# Reading side-chain swaps in an antibody against an L7Ae-family protein

The target is an L7Ae-family ribosomal protein from Bacillota: MLQSLKEANKVVGTKQVKRAIMHDEAKQLLIAKDAEPRIVHELVALCDERLIEVVYMDTMKELGKACGIEVSAASAAILK

The starting antibody Fv, numbered sequentially along each chain, is: VH: EVQLVQSGAEVKKPGSSVKVSCKASGYTFTYHNMHWVRQAPGQGLEWIGEIIPLVDMVKYNQKFKDRATLTVDKSTSTAYMELSSLRSEDTAVYYCARLSVFITRGQRTVWGQGTLVTVSS VL: DIQMTQSPSSVSASVGDRVTITCKASQSIGDWLAWYQQKPGKSPKLLIYKASGLQSGVPSRFSDSGSGTDFTLTISSLQPEDFATYFCQQSYSGVYTFGGGTKVEIK

Structure prediction before any mutation:
């Protein structure tokens, strides 16, 4: 059912991710542990309230690579 | 209810390998990382590594990198830890665990029951 | 790797005593720290994540303090069921590390 993250229907970037969570469009959050703590705490709290599961990546560089982009990413969301 | 059920105890000779299984139930297997931790008799906890099924990534404690292999079978919701070139100091209880790094609503960390691996000459 | 130095290694205490356990991280880990309790023959049980507080069903006599590199777990009034080994654990880096453990024993 789940594809690799590179092929998944997703949004990347905190603004897009937060919007997807708030509009009930996200089913999975991915977040980098080295992102700004305020961002991490905010997105995780939103996902907990909506029962959206969270996967933690060590670094923004690793998350960007997993998303198939050439830049770092603080967060990504897999869409419903 | 979330459960992690591990394979049974093993007795191994030095130089051999062991493969411990961890069957998960009660949650969507690919949405959570799986960790492996061991505890030698009378000793503390030692992290072996983490597998992230969603992105097919594995992270290892450097101590185990050359001997440990973490895999998953997504179709059976089962994680595996293989440790090769066993030595007597590898005698320990091996745990699989869902170790959440940040918990809200008071749950998310689940441990398997442990698998005793005894390595004796 | 981030080293977690836990002290003391053991404590002999009586019911009702206040017990304090410390962990020091070799570098700042922010709030990415957890405390576990483990009884003989059982899997560890999460007590506290620093960032999210006390786990459901864990008595309020357990509390934590600190941030960055210096962390403390306190049991305000030790009960018979609290005799166990306690571990801190950092999850800031991808290589998780545990403190060496503190065995709390009945005096």
């Amino acid at each position: 059912m789940l594809q690799s993250l590179k092929e998944a229907n997703k949004v990347v970037g905190t603004k897009q991710v937060k919007r997807a969570i708030m509009h009930d469009e996200a089913k999975q959050l991915l977040i980098a542990k080295d992102a700004e703590p305020r961002i991490v705490h905010e997105l995780v709290a939103l996902c907990d309230e909506r029962l959206i599961e969270v996967v933690y990546m060590d670094t923004m560089k690793e998350l960007g690579k997993a998303c198939g982009i050439e830049v770092s990413a603080a967060s990504a969301a897999i869409l419903k | 209810e979330v459960q992690l059920v591990q394979s049974g105890a093993e007795v191994k000779k030095p130089g051999s390998s062991v493969k411990v299984s961890c069957k998960a139930s009660g949650y969507t297997f690919t949405y959570h990382n799986m960790h492996w931790v061991r505890q030698a008799p009378g000793q503390g906890l030692e992290w072996i590594g983490e597998i992230i099924p969603l992105v097919d990534m594995v992270k290892y404690n450097q101590k185990f990198k050359d001997r440990a292999t973490l895999t998953v079978d997504k179709s059976t919701s089962t994680a595996y830890m293989e440790l090769s070139s066993l030595r007597s100091e590898d005698t320990a209880v091996y745990y699989c665990a869902r170790l959440s790094v940040f918990i809200t609503r008071g749950q998310r960390t689940v441990w398997g029951q442990g698998t005793l691996v005894t390595v004796s000459s | 790797d981030i080293q977690m130095t836990q002290s003391p290694s053991s404590v002999s205490a009586s019911v009702g005593d206040r017990v304090t356990i410390t962990c020091k991280a070799s570098q700042s880990i922010g709030d990415w720290l957890a405390w576990y309790q483990q009884k003989p023959g059982k899997s560890p049980k999460l007590l506290i994540y620093k960032a999210s507080g006390l786990q459901s069903g864990v008595p309020s006599r357990f509390s934590d303090s600190g941030s960055g590199t210096d962390f403390t777990l306190t049991i305000s009034s030790l009960q018979p069921e609290d005799f166990a080994t306690y571990f801190c654990q950092q999850s800031y880096s991808g290589v998780y590390t545990f403190g060496g453990g503190t065995k709390v024993e009945i005096k």

All structures and binding effects described here are computed, not measured.

## 1. Heavy-chain V55L+V101M+F102L+T104H

Is this variant worse at binding than the starting design, our first baseline?

Result: Yes, it is predicted to be worse.

In the baseline, heavy-chain Val55 rests against target Leu5 and Met57, Val101 against Tyr56, and Phe102 against His41, Val44 and Tyr56. Heavy-chain Thr104 hydrogen-bonds to target Asp48. The variant cannot be placed reliably. Reshaping these side chains may spoil their fit, but no single swap can be blamed.

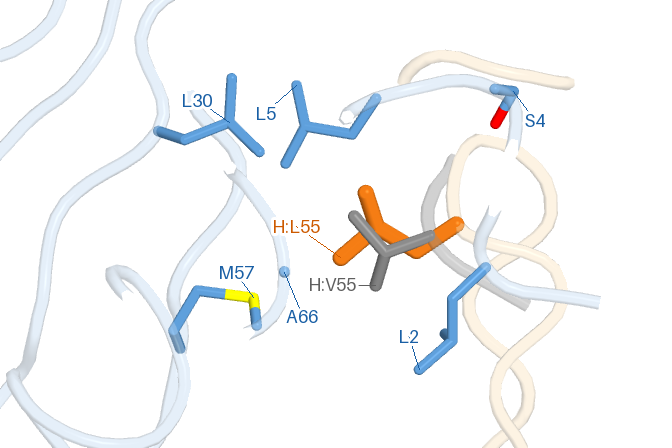
Heavy-chain V55L, with the old side chain gray, the new one orange, and target residues including Leu5, Met57 and Ala66 blue. The close-ups each come from a single predicted structure, whose polar contacts are dashed; only those that persist from model to model count as bonds in the text.

## 2. Heavy-chain R105K

What does R105K do to binding?

Result: Nothing notable; predicted binding holds steady.

Heavy-chain Arg105 forms a salt bridge with target Asp48. Lysine keeps the charge but only grazes target Leu51, which suggests the bridge is dispensable. The baseline keeps arginine.

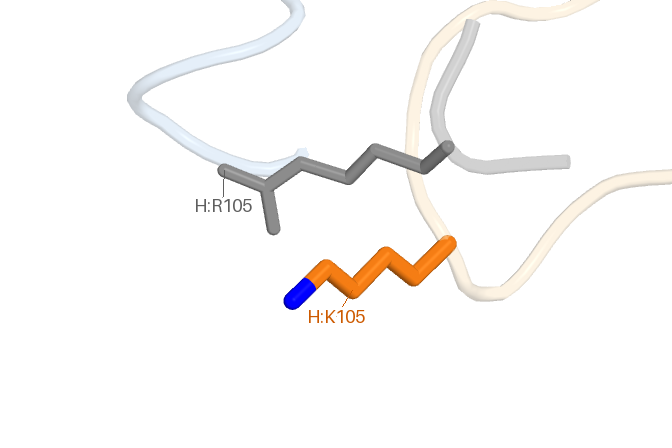
Heavy-chain R105K, with the old binder overlaid on the new pose and no target residue near enough to draw.

## 3. Heavy-chain R105Y + light-chain G94R

Is this variant likely to gain or lose affinity?

Result: It is predicted to lose affinity.

Tyrosine cannot reproduce the salt bridge from heavy-chain Arg105 to target Asp48. Arginine adds bulk at light-chain Gly94, whose backbone hydrogen-bonds to target Asp58. Without a dependable pose, the contacts cannot explain the loss, and the pair is set aside.

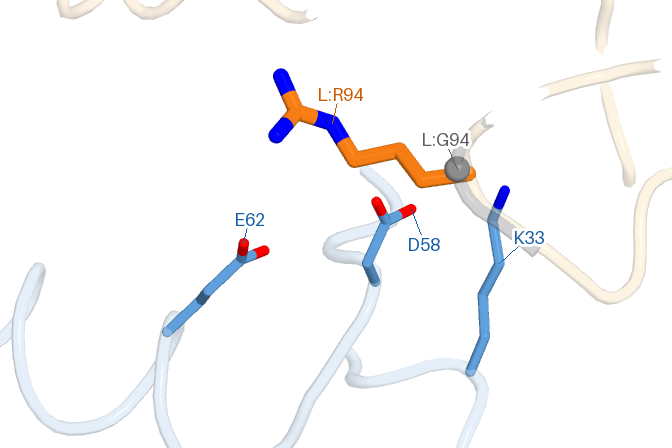
Light-chain G94R, overlaid on the baseline pose near target Lys33, Asp58 and Glu62.

## 4. Light-chain Y96W

Is binding lost with Y96W?

Result: Yes, predicted binding declines.

Light-chain Tyr96 hydrogen-bonds to target Lys33. Tryptophan lacks the hydroxyl, and its larger ring may crowd the site, though the variant's placement is too uncertain to tell. Tyrosine stays.

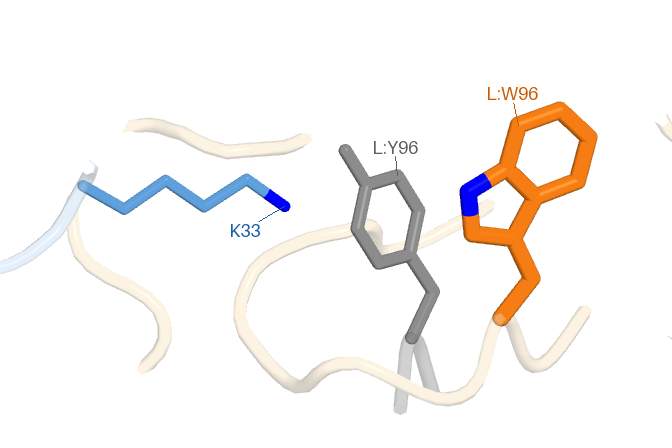
Light-chain Y96W beside target Lys33.

## 5. Heavy-chain R105D

Would you label R105D a gain, a loss or neutral?

Result: Neutral, by prediction.

Reversing the charge removes the salt bridge to target Asp48, but heavy-chain Asp105 instead touches and hydrogen-bonds to target Tyr56. Since lysine is also tolerated, this loop position seems adaptable. The baseline is unchanged.

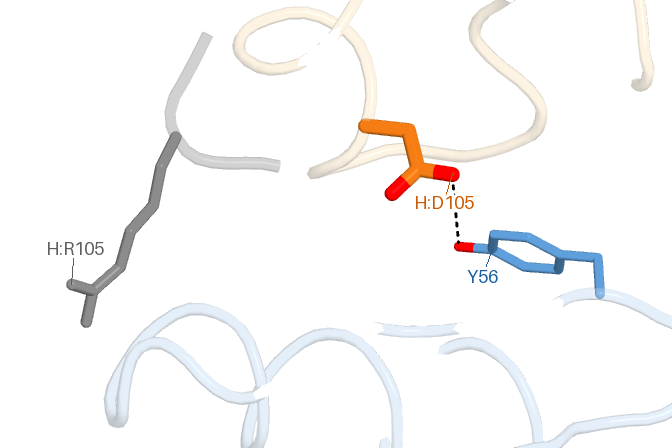
Heavy-chain R105D near target Tyr56, with the old binder overlaid on the new pose.

## 6. Heavy-chain Y31Q

Is the Y31Q variant a weaker or stronger partner for the target?

Result: Stronger, the prediction suggests.

Heavy-chain Tyr31 lies against target Gln28 and Glu53. Glutamine keeps both neighbours and adds a hydrogen bond to Gln28, so a flexible amide probably suits this polar patch better than a ring. Elsewhere, heavy-chain Met57 reaches target Glu62, while light-chain Tyr96 loses its bond to target Lys33. This variant becomes the baseline.

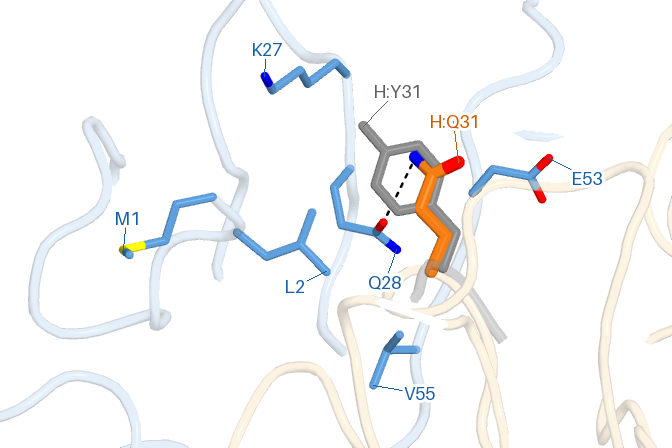
Heavy-chain Y31Q near target Lys27, Gln28, Glu53 and Val55.

## 7. Heavy-chain L54D+M57I + light-chain A51V+Y92F

Does this variant bind worse than the baseline?

Result: Yes, it is predicted to be far worse.

Heavy-chain Leu54 nestles among target Gln28, Leu30, Val55 and Ile78, and heavy-chain Met57 meets target Met57 and Glu62. Light-chain Ala51 and Tyr92 merely brush target His41 and Lys33, respectively. No reliable pose emerges. Burying aspartate's charge in a mostly hydrophobic patch is a plausible cause, although that swap is not isolated.

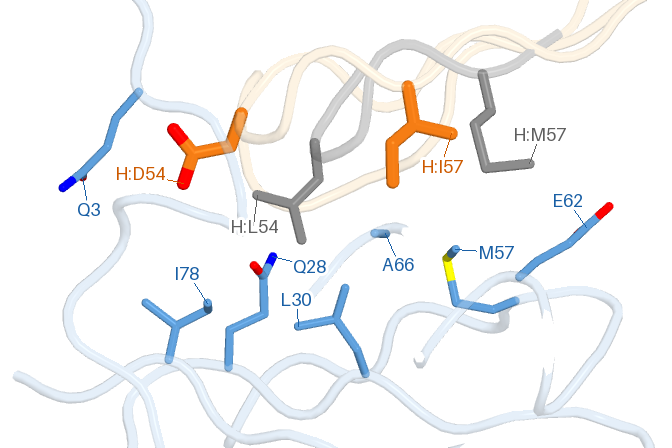
Heavy-chain L54D+M57I near target Leu30, Met57, Glu62 and Ile78.

## 8. Heavy-chain G106H + light-chain W32D

What does this pair do to binding?

Result: It weakens predicted binding.

Heavy-chain Gly106 skims target Asp48, Leu51 and Glu53, and histidine settles against Leu51. Light-chain Trp32 covers target Lys33, Val40 and Tyr56, whereas aspartate makes no lasting contact. The links from heavy-chain Lys59 to target Glu62 and from light-chain Ser91 to target Lys33 also disappear. Losing the broad ring may outweigh anything histidine adds.

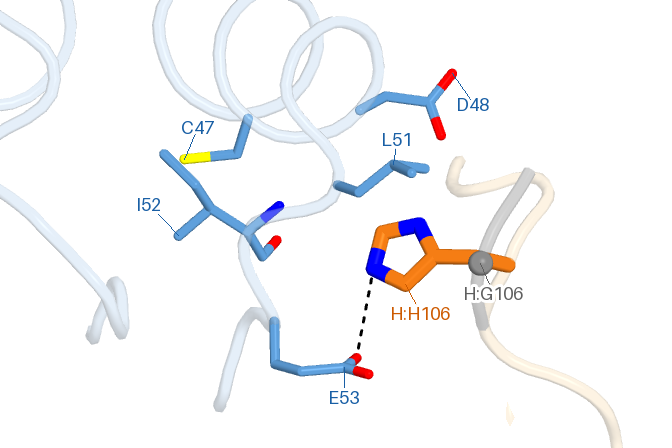
Heavy-chain G106H near target Asp48, Leu51 and Glu53.

## 9. Heavy-chain T104V

Is T104V likely to gain or lose affinity?

Result: Likely neither; computed affinity holds.

In this baseline, heavy-chain Thr104 simply leans on target Asp48. Valine has a similar shape, keeps that contact and adds target Ala45, so the hydroxyl appears to matter little. Threonine stays.

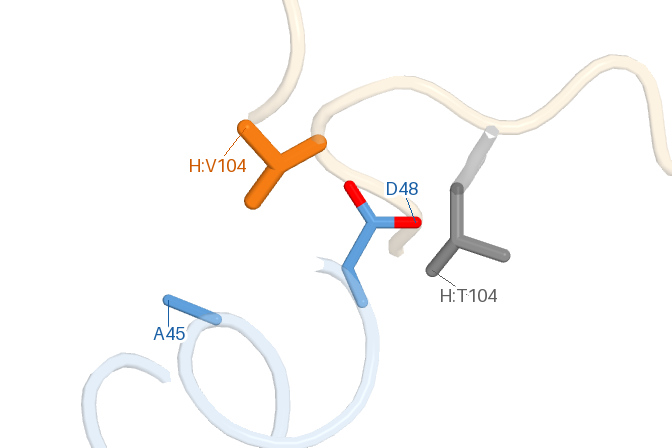
Heavy-chain T104V near target Ala45 and Asp48, with the old binder overlaid on the new pose.

## 10. Heavy-chain V101K + light-chain W32Y

Is binding lost with these swaps?

Result: Yes, predicted binding falls sharply.

Heavy-chain Val101 and light-chain Trp32 both press on target Lys33 and Tyr56, and the tryptophan also reaches Val40. The variant has no trustworthy pose. The new lysine could repel target Lys33, and tyrosine offers a smaller ring, but their effects cannot be separated.

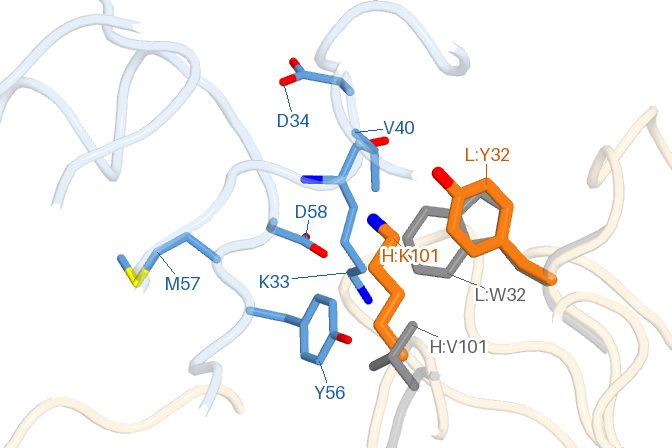
Light-chain W32Y + heavy-chain V101K, overlaid on the baseline pose near target Lys33, Val40 and Tyr56.

## 11. Heavy-chain L54F+G106S + light-chain W32Y+S91R

Is this variant a gain, a loss or neutral?

Result: A large predicted loss.

The swaps alter heavy-chain Leu54 at the patch around target Leu30, and light-chain Trp32 over target Val40 and Tyr56. They also enlarge the lightly engaged heavy-chain Gly106 and put a positive charge on light-chain Ser91, whose backbone bonds to target Lys33. Poor fit or repulsion could contribute, but the modelled complex is too uncertain to say.

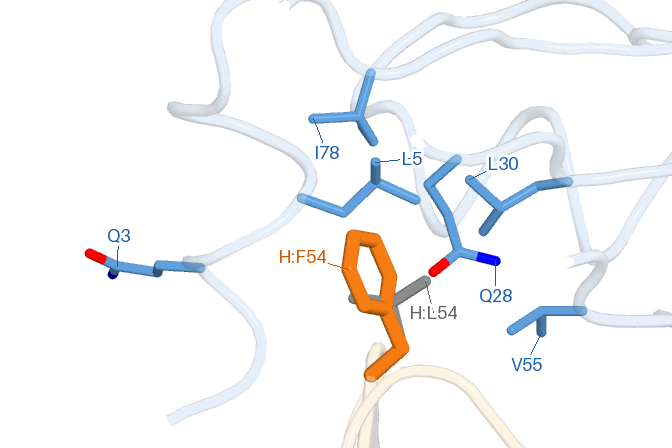
Heavy-chain L54F near target Gln28, Leu30, Val55 and Ile78.

## 12. Light-chain D31N

Does D31N make a weaker or stronger partner?

Result: Apparently neither, as modelled.

Light-chain Asp31 scarcely reaches target His41, and asparagine has no stable contact, so this charge seems peripheral. Light-chain Tyr96 regains its bond to target Lys33 without evident benefit. The swap is not kept.

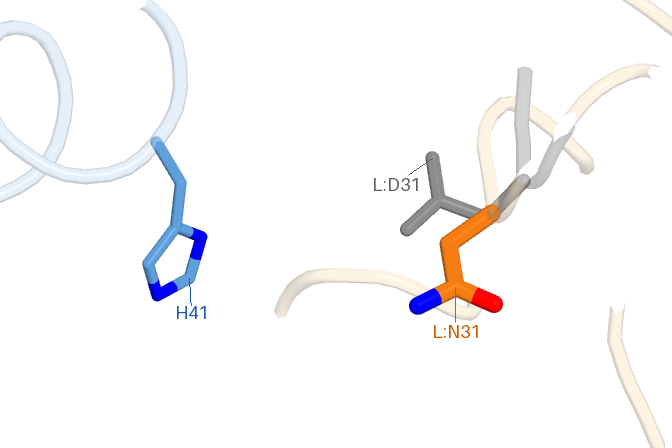
Light-chain D31N near target His41.

## 13. Heavy-chain G106T + light-chain G94R

Is this variant worse at binding than the baseline?

Result: No, it is predicted to be better.

Both glycines make only glancing contact. Heavy-chain Thr106 now lies against target Leu51 and Glu53. Light-chain Arg94 runs along target Lys33, Asp58 and Thr59, forming a salt bridge with Asp58. Among other shifts, heavy-chain Glu50 gains a bridge to target Lys33, while heavy-chain Lys59 loses its bridge to target Glu62.

Filling unused space may explain the gain. However, G94R also appears in the weaker variant 3, so it cannot be credited alone. Both swaps enter the baseline.

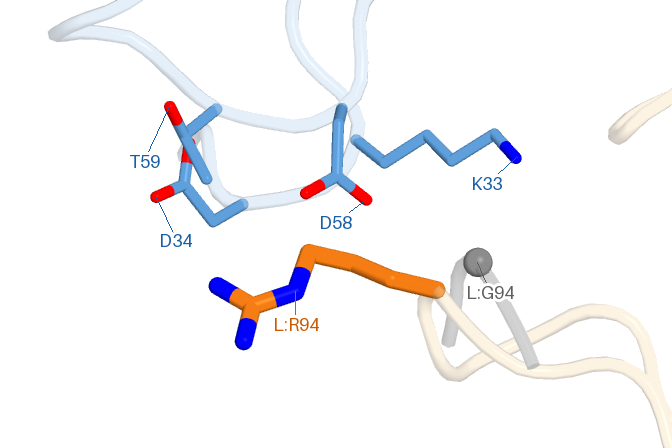
Light-chain G94R near target Lys33, Asp58 and Thr59, with the old binder overlaid on the new pose.

## 14. Light-chain G30S

What does G30S do to binding?

Result: Little; modelled binding is about the same.

Neither light-chain Gly30 nor serine engages the target steadily. Contacts trade places elsewhere, with heavy-chain Lys59 switching from target Asp58 to Glu62, apparently to no net effect. Glycine stays.

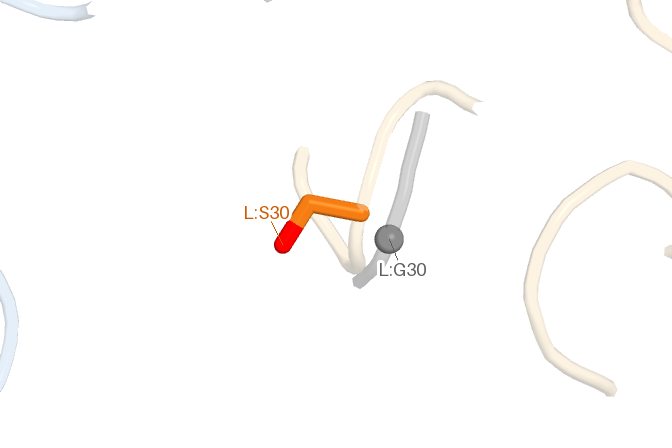
Light-chain G30S, with the old binder overlaid on the new pose and no target residue near enough to draw.

## 15. Light-chain A51F+Y92Q+R94S+V95P

Would you expect this variant to gain or lose affinity?

Result: It is predicted to gain affinity.

Light-chain Ala51, Tyr92 and Val95 have no lasting contacts in the baseline. Their replacements differ: Phe51 rests on target His41, Gln92 brushes target Lys33, Asp34 and Asp58, and Pro95 stays clear. Light-chain Ser94 trades arginine's packing and salt bridge for a backbone hydrogen bond to target Asp58.

Elsewhere, light-chain Trp32 bonds to the backbone of target Lys33 and heavy-chain Lys59 recovers target Glu62, though heavy-chain Glu50 loses its bridge. The added ring and a proline-stiffened loop may help, but neither is tested alone. All four swaps join the baseline.

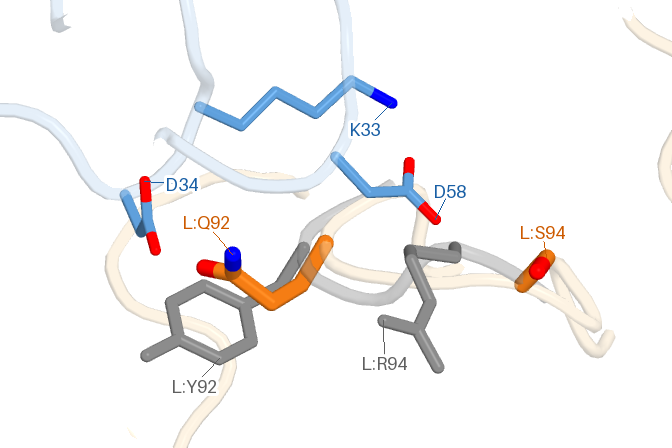
Light-chain R94S+Y92Q near target Lys33, Asp34 and Asp58, with the old binder overlaid on the new pose.

## 16. Heavy-chain K59Y+F102D

Is binding lost with K59Y+F102D?

Result: Yes, computed binding declines.

Heavy-chain Tyr59 replaces lysine's salt bridges to target Asp58 and Glu62 with packing and hydrogen bonds. Heavy-chain Phe102 covers target Val40, Val44 and Tyr56, whereas aspartate keeps only Tyr56 and sits near the similarly charged target Glu53. Lost hydrophobic contact and repulsion are plausible costs, though K59Y may contribute too. Neither swap is kept.

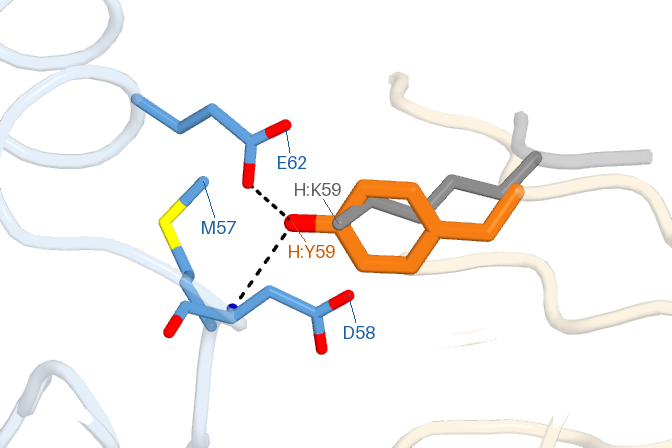
Heavy-chain K59Y near target Met57, Asp58 and Glu62.

## What this target wants from a binder

The best design overall is variant 15: VH: EVQLVQSGAEVKKPGSSVKVSCKASGYTFTQHNMHWVRQAPGQGLEWIGEIIPLVDMVKYNQKFKDRATLTVDKSTSTAYMELSSLRSEDTAVYYCARLSVFITRTQRTVWGQGTLVTVSS VL: DIQMTQSPSSVSASVGDRVTITCKASQSIGDWLAWYQQKPGKSPKLLIYKFSGLQSGVPSRFSDSGSGTDFTLTISSLQPEDFATYFCQQSQSSPYTFGGGTKVEIK

It differs from the start by heavy-chain Y31Q+G106T and light-chain A51F+Y92Q+G94S+V95P. It is predicted to bind far better, with moderate confidence in the modelled interface.

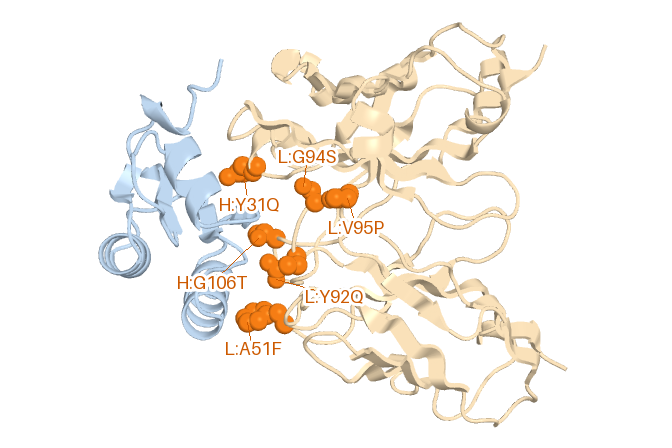
The final complex, with the target pale blue, the binder pale orange and side chains that differ from the start as orange spheres.

The predictions favor hydrophobic side chains over the target's nonpolar patches. Heavy-chain Leu54 covers target Leu30, Val55 and Ile78, with heavy-chain Val55 and Met57 alongside on target Met57. The rings of heavy-chain Phe102 and light-chain Trp32 cover target Val40 and Tyr56, and light-chain Phe51 meets target His41.

Around these patches, they favor polar partners. On the heavy chain, Gln31 bonds to target Gln28; His32, Thr106 and Gln107 bond to target Glu53; and Lys59 pairs with target Asp58 and Glu62. Light-chain Tyr96 and the backbones of Ser91 and Ser94 hold target Lys33 and Asp58. Heavy-chain positions 104 and 105 and light-chain positions 30 and 31 tolerate the single swaps tried.

The predictions disfavor tryptophan at light-chain position 96. They also disfavor variants that replace light-chain Trp32 or put a charge at heavy-chain positions 54, 101 or 102, although that evidence comes entirely from combined swaps.